The target was the transcription regulator PadR N-terminal domain-containing protein.

Target sequence: MDDQLLSTWEEVFKKGLLSFWILLLLNERESYPFEMRDLIECSSQGTISADANSIYRALNRFEKVGLVSSKLTHSASGPDRRYYMLTTEGLCLLGHFIQRNLLVFQQADIVAHMQSVLEKLEKEGD

Starting binder sequence: MSEAQKIFDKYAKIAAKYDYTEEELQEVLQNTRYELSRLLDKTEDPEEAADVEEYIKLVEYFMDVGGKKFKAFAKKYLQ

The two are predicted to dock like this:
């Protein structure tokens, strides 16, 4: 198996989904970039491993266009932390993204086609 | 002293003063970049914007090489 070809494809694919995972997380809770890094890796079952700098850059872009907002929170035991939260506009964009791009993978015939690939793979390998 | 320098100096003082972990120093750097980014958004003069962008590049450099290196730099820079 050529792991380089698969890794290259996965990098392009996962980069396009980082925004989705960030906004999905913020729908569930307010958070800050280092926490989001760990929570997104967990929620994506290890498929997304983004550094905190990449997450911060995405959050800055989202805030400029109104998809998230933020508040600096004082910590007695460490530096101030900037918490981010989803706005109504962010929720709407996230919902439209899900409807237009992700629900297709739940269609029964698409699921059956993907399962057929996996069944053939098992027959070719061990 | 430029507004960008005032922002940078504020956070350099914080980094130099406290015994923070690497992740905590990265939070200081992220806060610095946030304020500089907001300043850049308000800056219309191209020469002033270029000055703010140079400070952003400097902060991003330290985010890449490490918050502990930023702390060491800050201590000498503030002498």
């Amino acid at each position: 198996m050529d792991d380089q070809l698969l890794s290259t494809w996965e990098e392009v694919f996962k980069k396009g989904l980082l925004s989705f995972w960030i906004l999905l997380l913020l729908n569930e809770r307010e958070s800050y970039p280092f926490e989001m890094r760990d929570l997104i890796e967990c929620s994506s079952q290890g498929t997304i491993s983004a550094d905190a700098n990449s997450i911060y850059r995405a959050l800055n872009r989202f805030e400029k266009v109104g998809l998230v907002s933020s508040k600096l929170t004082h910590s007695a035991s460490g530096p101030d932390r900037r918490y981010y939260m989803l706005t109504t506009e962010g929720l709407c964009l996230l919902g439209h993204f899900i409807q237009r791009n992700l629900l297709v993978f739940q269609q029964a015939d698409i699921v059956a086609h993907m399962q057929s690939v996996l069944e053939k793979l098992e027959k070719e390998g061990d | 002293m430029s507004e960008a320098q005032k922002i940078f100096d504020k956070y350099a003082k914080i980094a130099a003063k406290y015994d923070y972990t690497e992740e905590e120093l990265q939070e200081v750097l992220q806060n610095t970049r946030y304020e500089l980014s907001r300043l850049l958004d308000k800056t219309e003069d191209p020469e002033e914007a270029a000055d703010v962008e140079e400070y952003i590049k400097l902060v991003e450099y330290f985010m890449d090489v490490g918050g502990k290196k930023f702390k060491a730099f800050a201590k000498k820079y503030l002498q």

All structures and changes in binding described here were predicted by a computational model, and none was observed experimentally.

## Variant 1: Gln30 to Val

Changing the binder's Gln30 to Val left predicted binding about the same. In the second helix, glutamine had rested against target Pro33, while valine touched both Pro33 and Tyr56. Neither this nor new polar contacts from binder Glu23 brought a clear benefit, and the starting design remained the baseline.

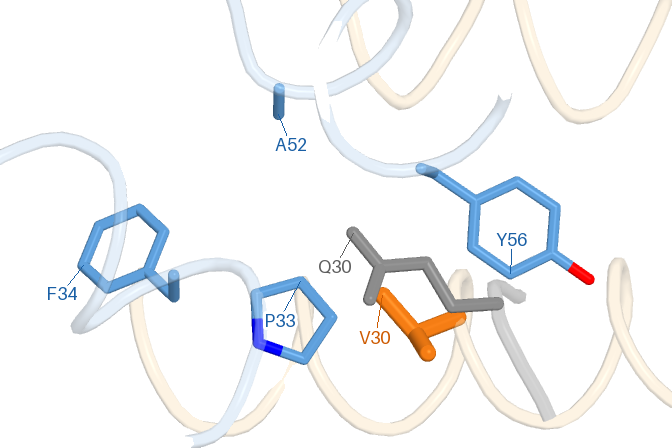
Gln30 to Val, with the old side chain in gray, the new one in orange, and target Pro33, Phe34 and Tyr56 in blue. In every panel, a dashed line is a polar contact in that particular model; some don't hold up in repeat predictions, and the text doesn't count them.

## Variant 2: Arg33 to Tyr, Asp41 to Lys

Two second-helix edits, Arg33 to Tyr and Asp41 to Lys, together ranked about level with the baseline. Tyrosine kept the contact with target Tyr56 and removed a positive charge near target Arg57, but lysine gave up the salt bridge to target Lys64. A gain and a loss may have cancelled, and neither edit was kept.

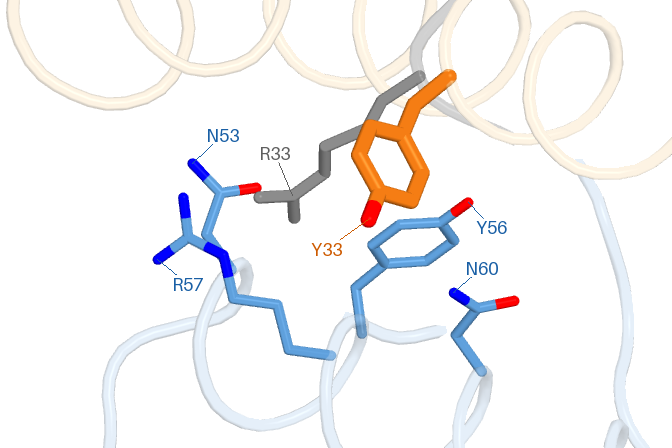
Arg33 to Tyr beside target Tyr56, Arg57 and Asn60.

## Variant 3: Tyr20 to Gln, Gln30 to Tyr

With Tyr20 to Gln and Gln30 to Tyr, the design was expected to be a weaker binder. Tyr20, in a binder loop, had lain against target Gly78 and Pro79, and Gln30 against target Pro33. The model could not place this variant reliably, so there were no new contacts to show which edit mattered.

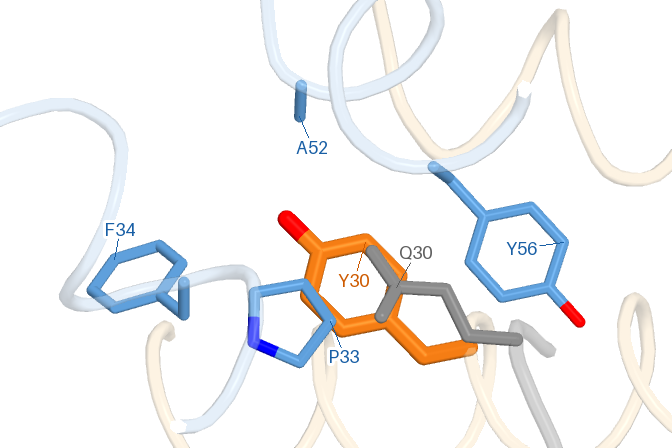
Gln30 to Tyr near target Pro33, Phe34 and Tyr56.

## Variant 4: Val28 to Phe

Val28 to Phe was predicted to destabilize the complex. This second-helix valine had touched target Pro79, and with phenylalanine no dependable arrangement of the two chains emerged. The ring may have been too bulky to sit beside the target loop.

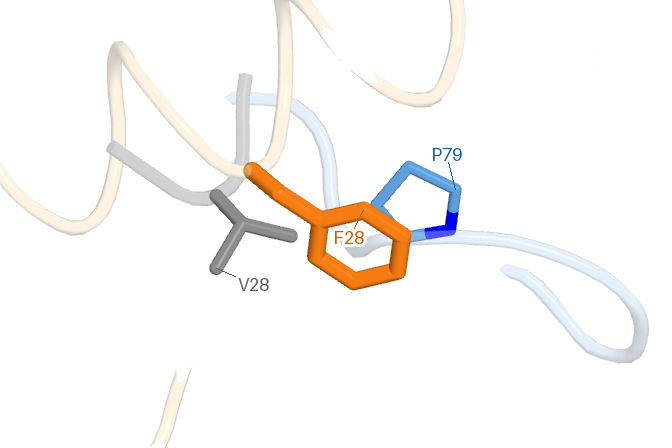
Val28 to Phe next to target Pro79.

## Variant 5: Glu23 to Pro

Predicted binding was weaker after Glu23 to Pro. Proline preserved the contact with target Phe34 but could not replace the salt bridge to target Arg37. The missing charge may have contributed, as may proline's tendency to disturb a helix.

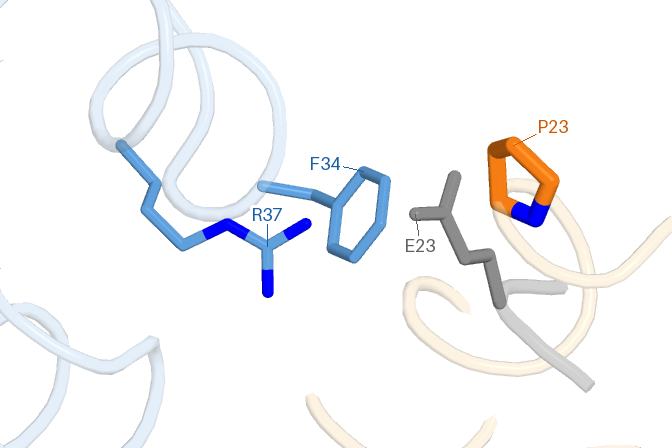
Glu23 to Pro with target Phe34 and Arg37.

## Variant 6: Ser37 to Asp

Ser37 to Asp, further along the second helix, ranked better and became the baseline. Serine had formed a hydrogen bond with target Asn60, whereas aspartate bonded to both Asn60 and Tyr56. A carboxylate plausibly suited this patch, which offered hydrogen-bond donors and the nearby positive charge of target Lys64.

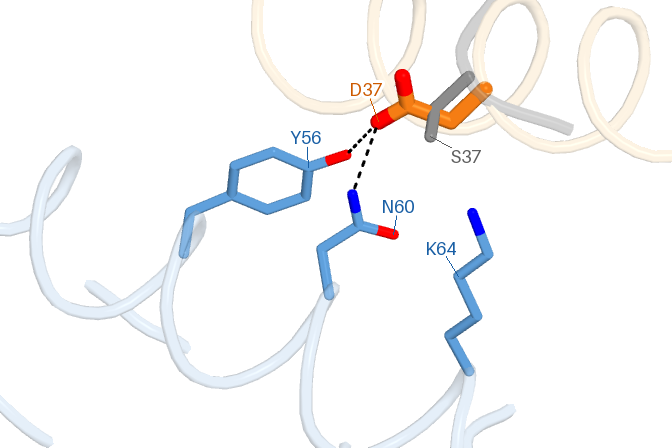
Ser37 to Asp among target Tyr56, Asn60 and Lys64.

## Variant 7: Tyr20 to Ala, Asp37 to Val

Combining Tyr20 to Ala with Asp37 to Val made the design far less likely to bind, by the model. The edits removed the ring that had covered target Gly78 and Pro79 and the carboxylate that had bonded to target Tyr56 and Asn60. No trustworthy complex was obtained, perhaps because both ends of the interface were disturbed at once.

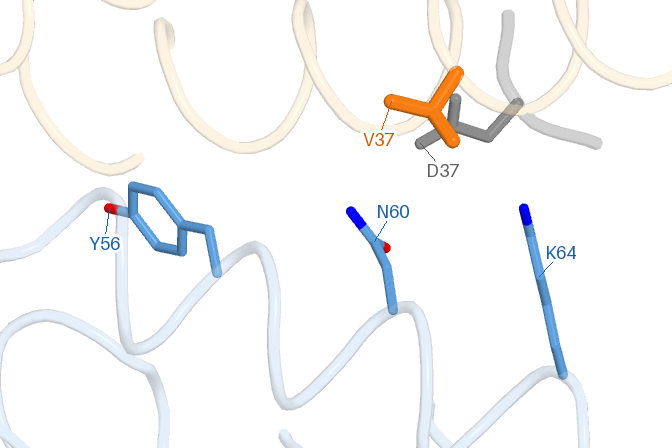
Asp37 to Val near target Tyr56, Asn60 and Lys64.

## Variant 8: Asn31 to Thr

Asn31 to Thr, in the middle of the second helix, ranked worse than the baseline. Asparagine had made a hydrogen bond to the backbone of target Asp80. Threonine instead touched target Leu72, and binder Glu27 lost contact with target Pro79. The shorter, branched side chain was probably unable to hold the target loop in the same way.

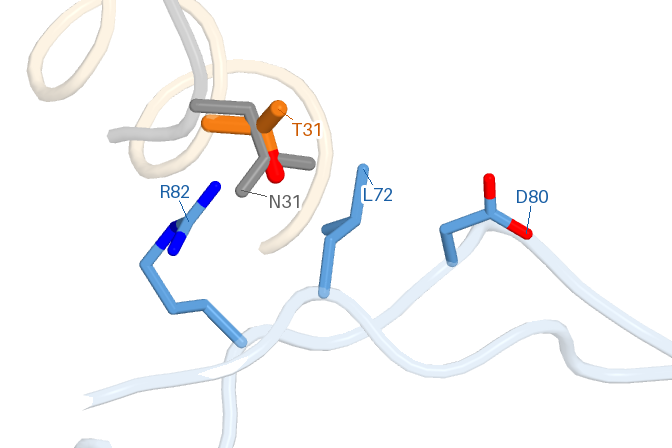
Asn31 to Thr with target Leu72, Asp80 and Arg82.

## Variant 9: Gln30 to Ile

Gln30 to Ile made little difference to predicted binding and was not retained. In the current baseline, glutamine touched target Pro33 and Tyr56 and formed a hydrogen bond with target Asn53. Isoleucine kept only Pro33, while contacts elsewhere were both gained and lost, possibly evening out the result.

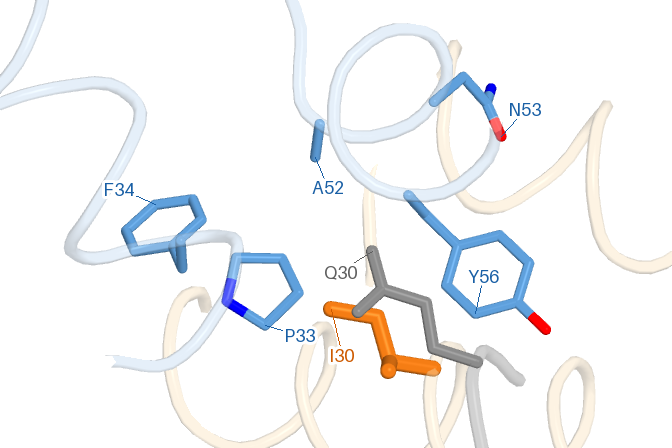
Gln30 to Ile beside target Pro33, Asn53 and Tyr56.

## Variant 10: Gln30 to Leu

Gln30 to Leu was predicted to stabilize the complex and joined Asp37 in the baseline. Leucine gave up the hydrogen bond to target Asn53 but nestled against target Pro33, Phe34 and Tyr56 together. Some neighboring hydrogen bonds also disappeared. Since neither valine nor isoleucine had reached target Phe34, the benefit seemed to depend on leucine's shape as well as its hydrophobicity.

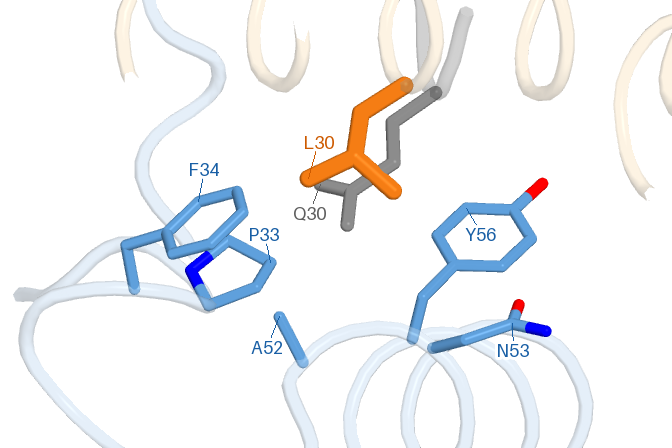
Gln30 to Leu among target Pro33, Phe34, Asn53 and Tyr56.

## Variant 11: Asn31 to Tyr, Tyr34 to Phe

The binder edits Asn31 to Tyr and Tyr34 to Phe gave much weaker predicted binding. Asparagine had bonded to the backbone of target Asp80, and the tyrosine hydroxyl to target Glu63 and Ser70. Both groups were now gone, but the binder's placement was too uncertain to interpret, and the effects could not be separated.

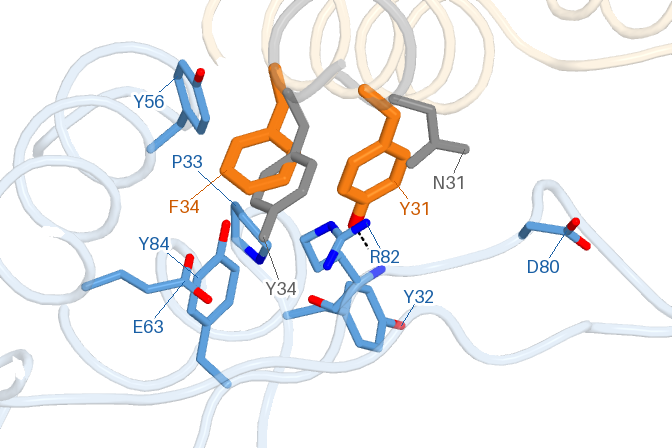
Asn31 to Tyr and Tyr34 to Phe near target Tyr56, Glu63, Asp80 and Arg82.

## Variant 12: Glu24 to Gln, Arg33 to His

The variant carrying Glu24 to Gln and Arg33 to His was expected to be a stronger binder, and both edits entered the baseline. Early in the second helix, glutamine touched target Pro79 as glutamate had. Histidine stayed against target Tyr56 and added a hydrogen bond to it, while binder Asp37 exchanged its Tyr56 contacts for a hydrogen bond to target Asn60 and a salt bridge to target Lys64. These changes suggested a role for histidine, although neither edit was tested alone.

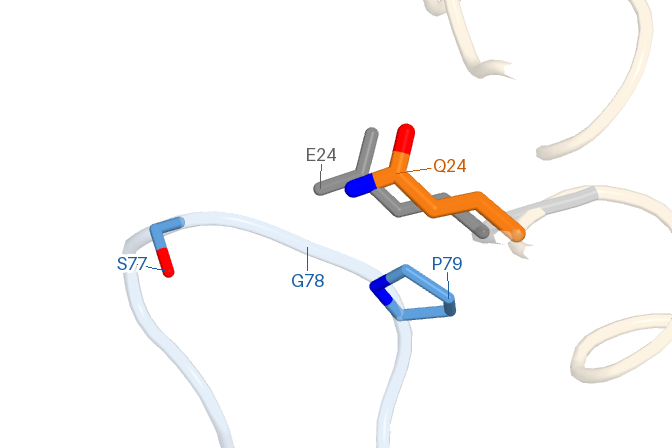
Glu24 to Gln beside target Ser77, Gly78 and Pro79.

## Variant 13: Asp37 to His

Asp37 to His left the design less likely to bind, by the model. Histidine only grazed target Asn60 and Lys64, where aspartate had made a hydrogen bond and a salt bridge. Binder Arg38 and Asp41 also lost their salt bridges, suggesting that the small acidic residue had supported a wider polar network.

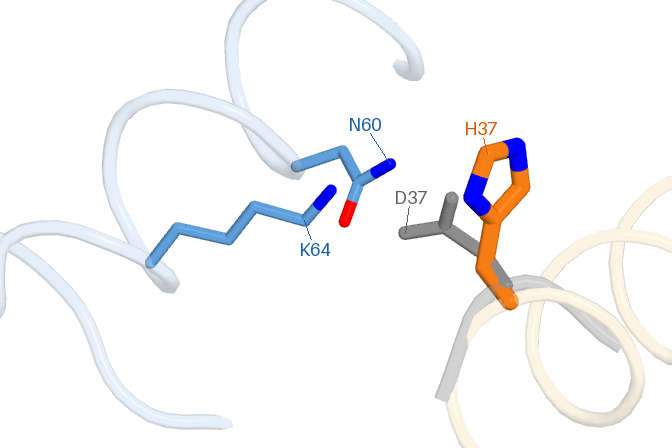
Asp37 to His with target Asn60 and Lys64.

## Variant 14: His33 to Phe

His33 to Phe ranked worse. The new ring still lay against target Tyr56 but could not form histidine's hydrogen bond, and the backbone hydrogen bond between binder Tyr34 and target Tyr56 vanished too. An aromatic surface alone apparently did not replace the polar ring.

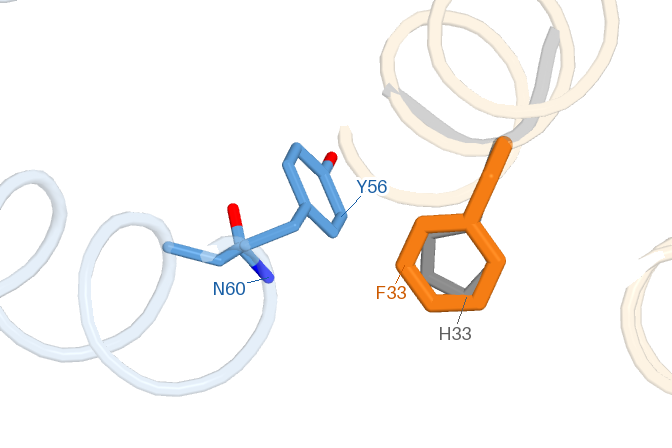
His33 to Phe next to target Tyr56 and Asn60.

## Variant 15: Tyr34 to Met

Changing binder Tyr34 to Met was predicted to destabilize the complex. Methionine contacted target Tyr56, Arg82 and Tyr84 but lacked the hydrogen bonds to target Glu63 and Ser70, and binder Arg38 lost its bond to target Asn60. The cost could have come from losing the rigid ring, the hydroxyl or both.

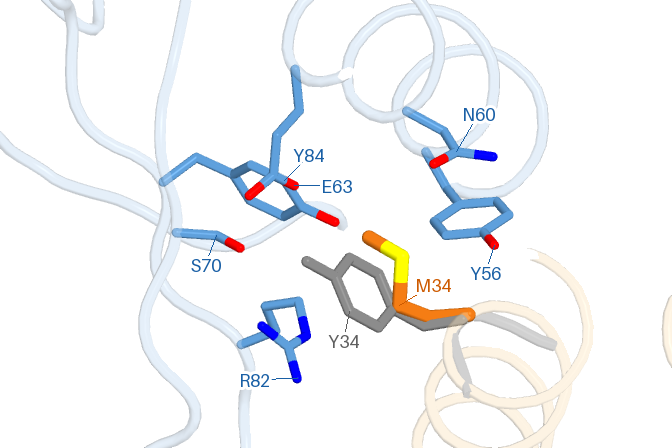
Tyr34 to Met among target Tyr56, Glu63, Ser70, Arg82 and Tyr84.

## Variant 16: Leu30 to Arg, Tyr34 to Phe

Leu30 to Arg together with Tyr34 to Phe ranked about the same, leaving the baseline in place. Phenylalanine retained the ring contacts without the hydrogen bonds to target Glu63 and Ser70. Arginine lost leucine's contact with target Phe34, but both it and binder Gln26 bonded to target Asn53, which may have compensated.

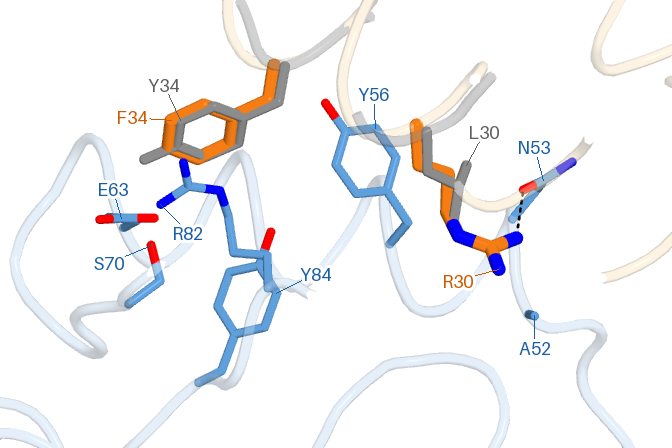
Leu30 to Arg and Tyr34 to Phe with target Asn53, Tyr56, Glu63 and Ser70.

## Variant 17: Gln24 to Glu, Lys68 to Glu

Predicted binding was essentially unchanged by Gln24 to Glu and Lys68 to Glu, and neither was adopted. Binder position 24 touched target Pro79 either way, and position 68, in the fourth helix, had no lasting contact with the target. That glutamate could return at no evident cost hinted that His33 had mattered more in variant 12.

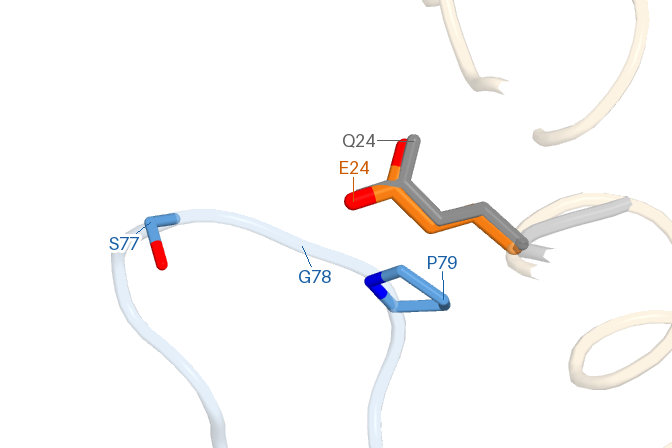
Gln24 to Glu beside target Ser77, Gly78 and Pro79.

## Variant 18: Glu27 to Gln

With Glu27 to Gln, the design was about as likely to bind as the baseline, by the model, and the edit was set aside. Glutamine maintained the contacts with target Phe34, Pro79 and Arg81 but lost the salt bridge to Arg81. Fit therefore appeared to matter more than charge at this second-helix position.

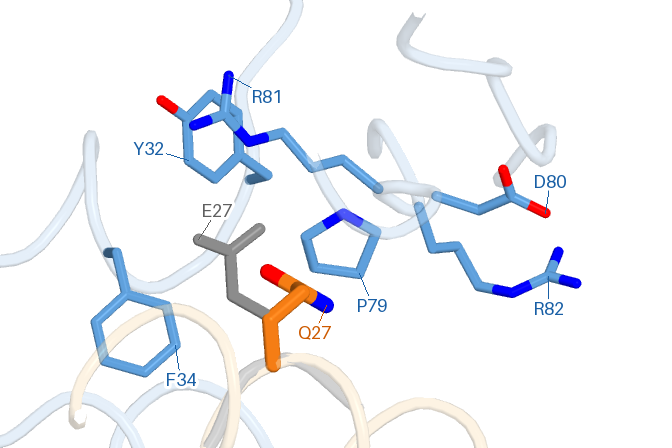
Glu27 to Gln among target Phe34, Pro79 and Arg81.

## Variant 19: His33 to Phe, Tyr34 to Phe

The pairing of His33 to Phe and Tyr34 to Phe ranked far worse. Both rings still met target Tyr56, but the side-chain hydrogen bonds to target Tyr56, Glu63 and Ser70 were absent. The drop exceeded that for His33 to Phe alone, implying that the tyrosine hydroxyl mattered when no new hydrogen bonds offset its loss.

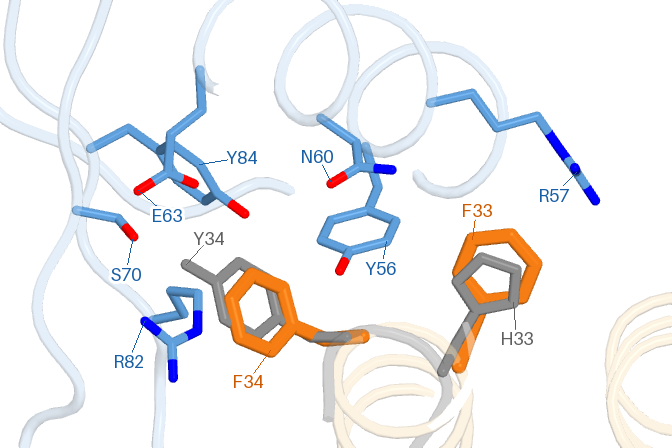
His33 to Phe and Tyr34 to Phe near target Tyr56, Arg57, Glu63 and Ser70.

## The resulting design

The best design was variant 12, which carried Glu24 to Gln, Gln30 to Leu, Arg33 to His and Ser37 to Asp. It ranked far better than the starting design, and its interface was predicted with confidence.

Final binder sequence: MSEAQKIFDKYAKIAAKYDYTEEQLQEVLLNTHYELDRLLDKTEDPEEAADVEEYIKLVEYFMDVGGKKFKAFAKKYLQ

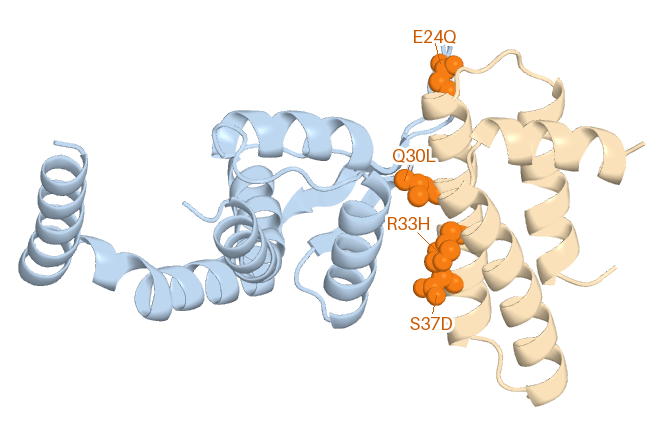
The whole final complex, with the target in pale blue, the binder in pale orange and the side chains that differ from the start as orange spheres.

The predictions favored an interface carried mainly by the binder's second helix. At its center, they preferred leucine at position 30 against target Pro33, Phe34 and Tyr56, followed by rings able to form hydrogen bonds: histidine at 33 for target Tyr56, and tyrosine at 34 for target Glu63 and Ser70. Position 37 did best with a small acidic side chain facing target Asn60 and Lys64. Along the target loop from Gly78 to Asp80, the model favored keeping the binder's compact Val28, the amide of Asn31 and probably the ring of Tyr20, though that residue was never edited alone. Binder positions 24 and 27 accepted either an acid or an amide.

The predictions argued against proline at binder position 23, a bulky ring at 28, threonine at 31, methionine at 34 and histidine at 37. They also disfavored phenylalanine at 33, especially alongside phenylalanine at 34, where the rings still touched the target but could no longer form hydrogen bonds with it.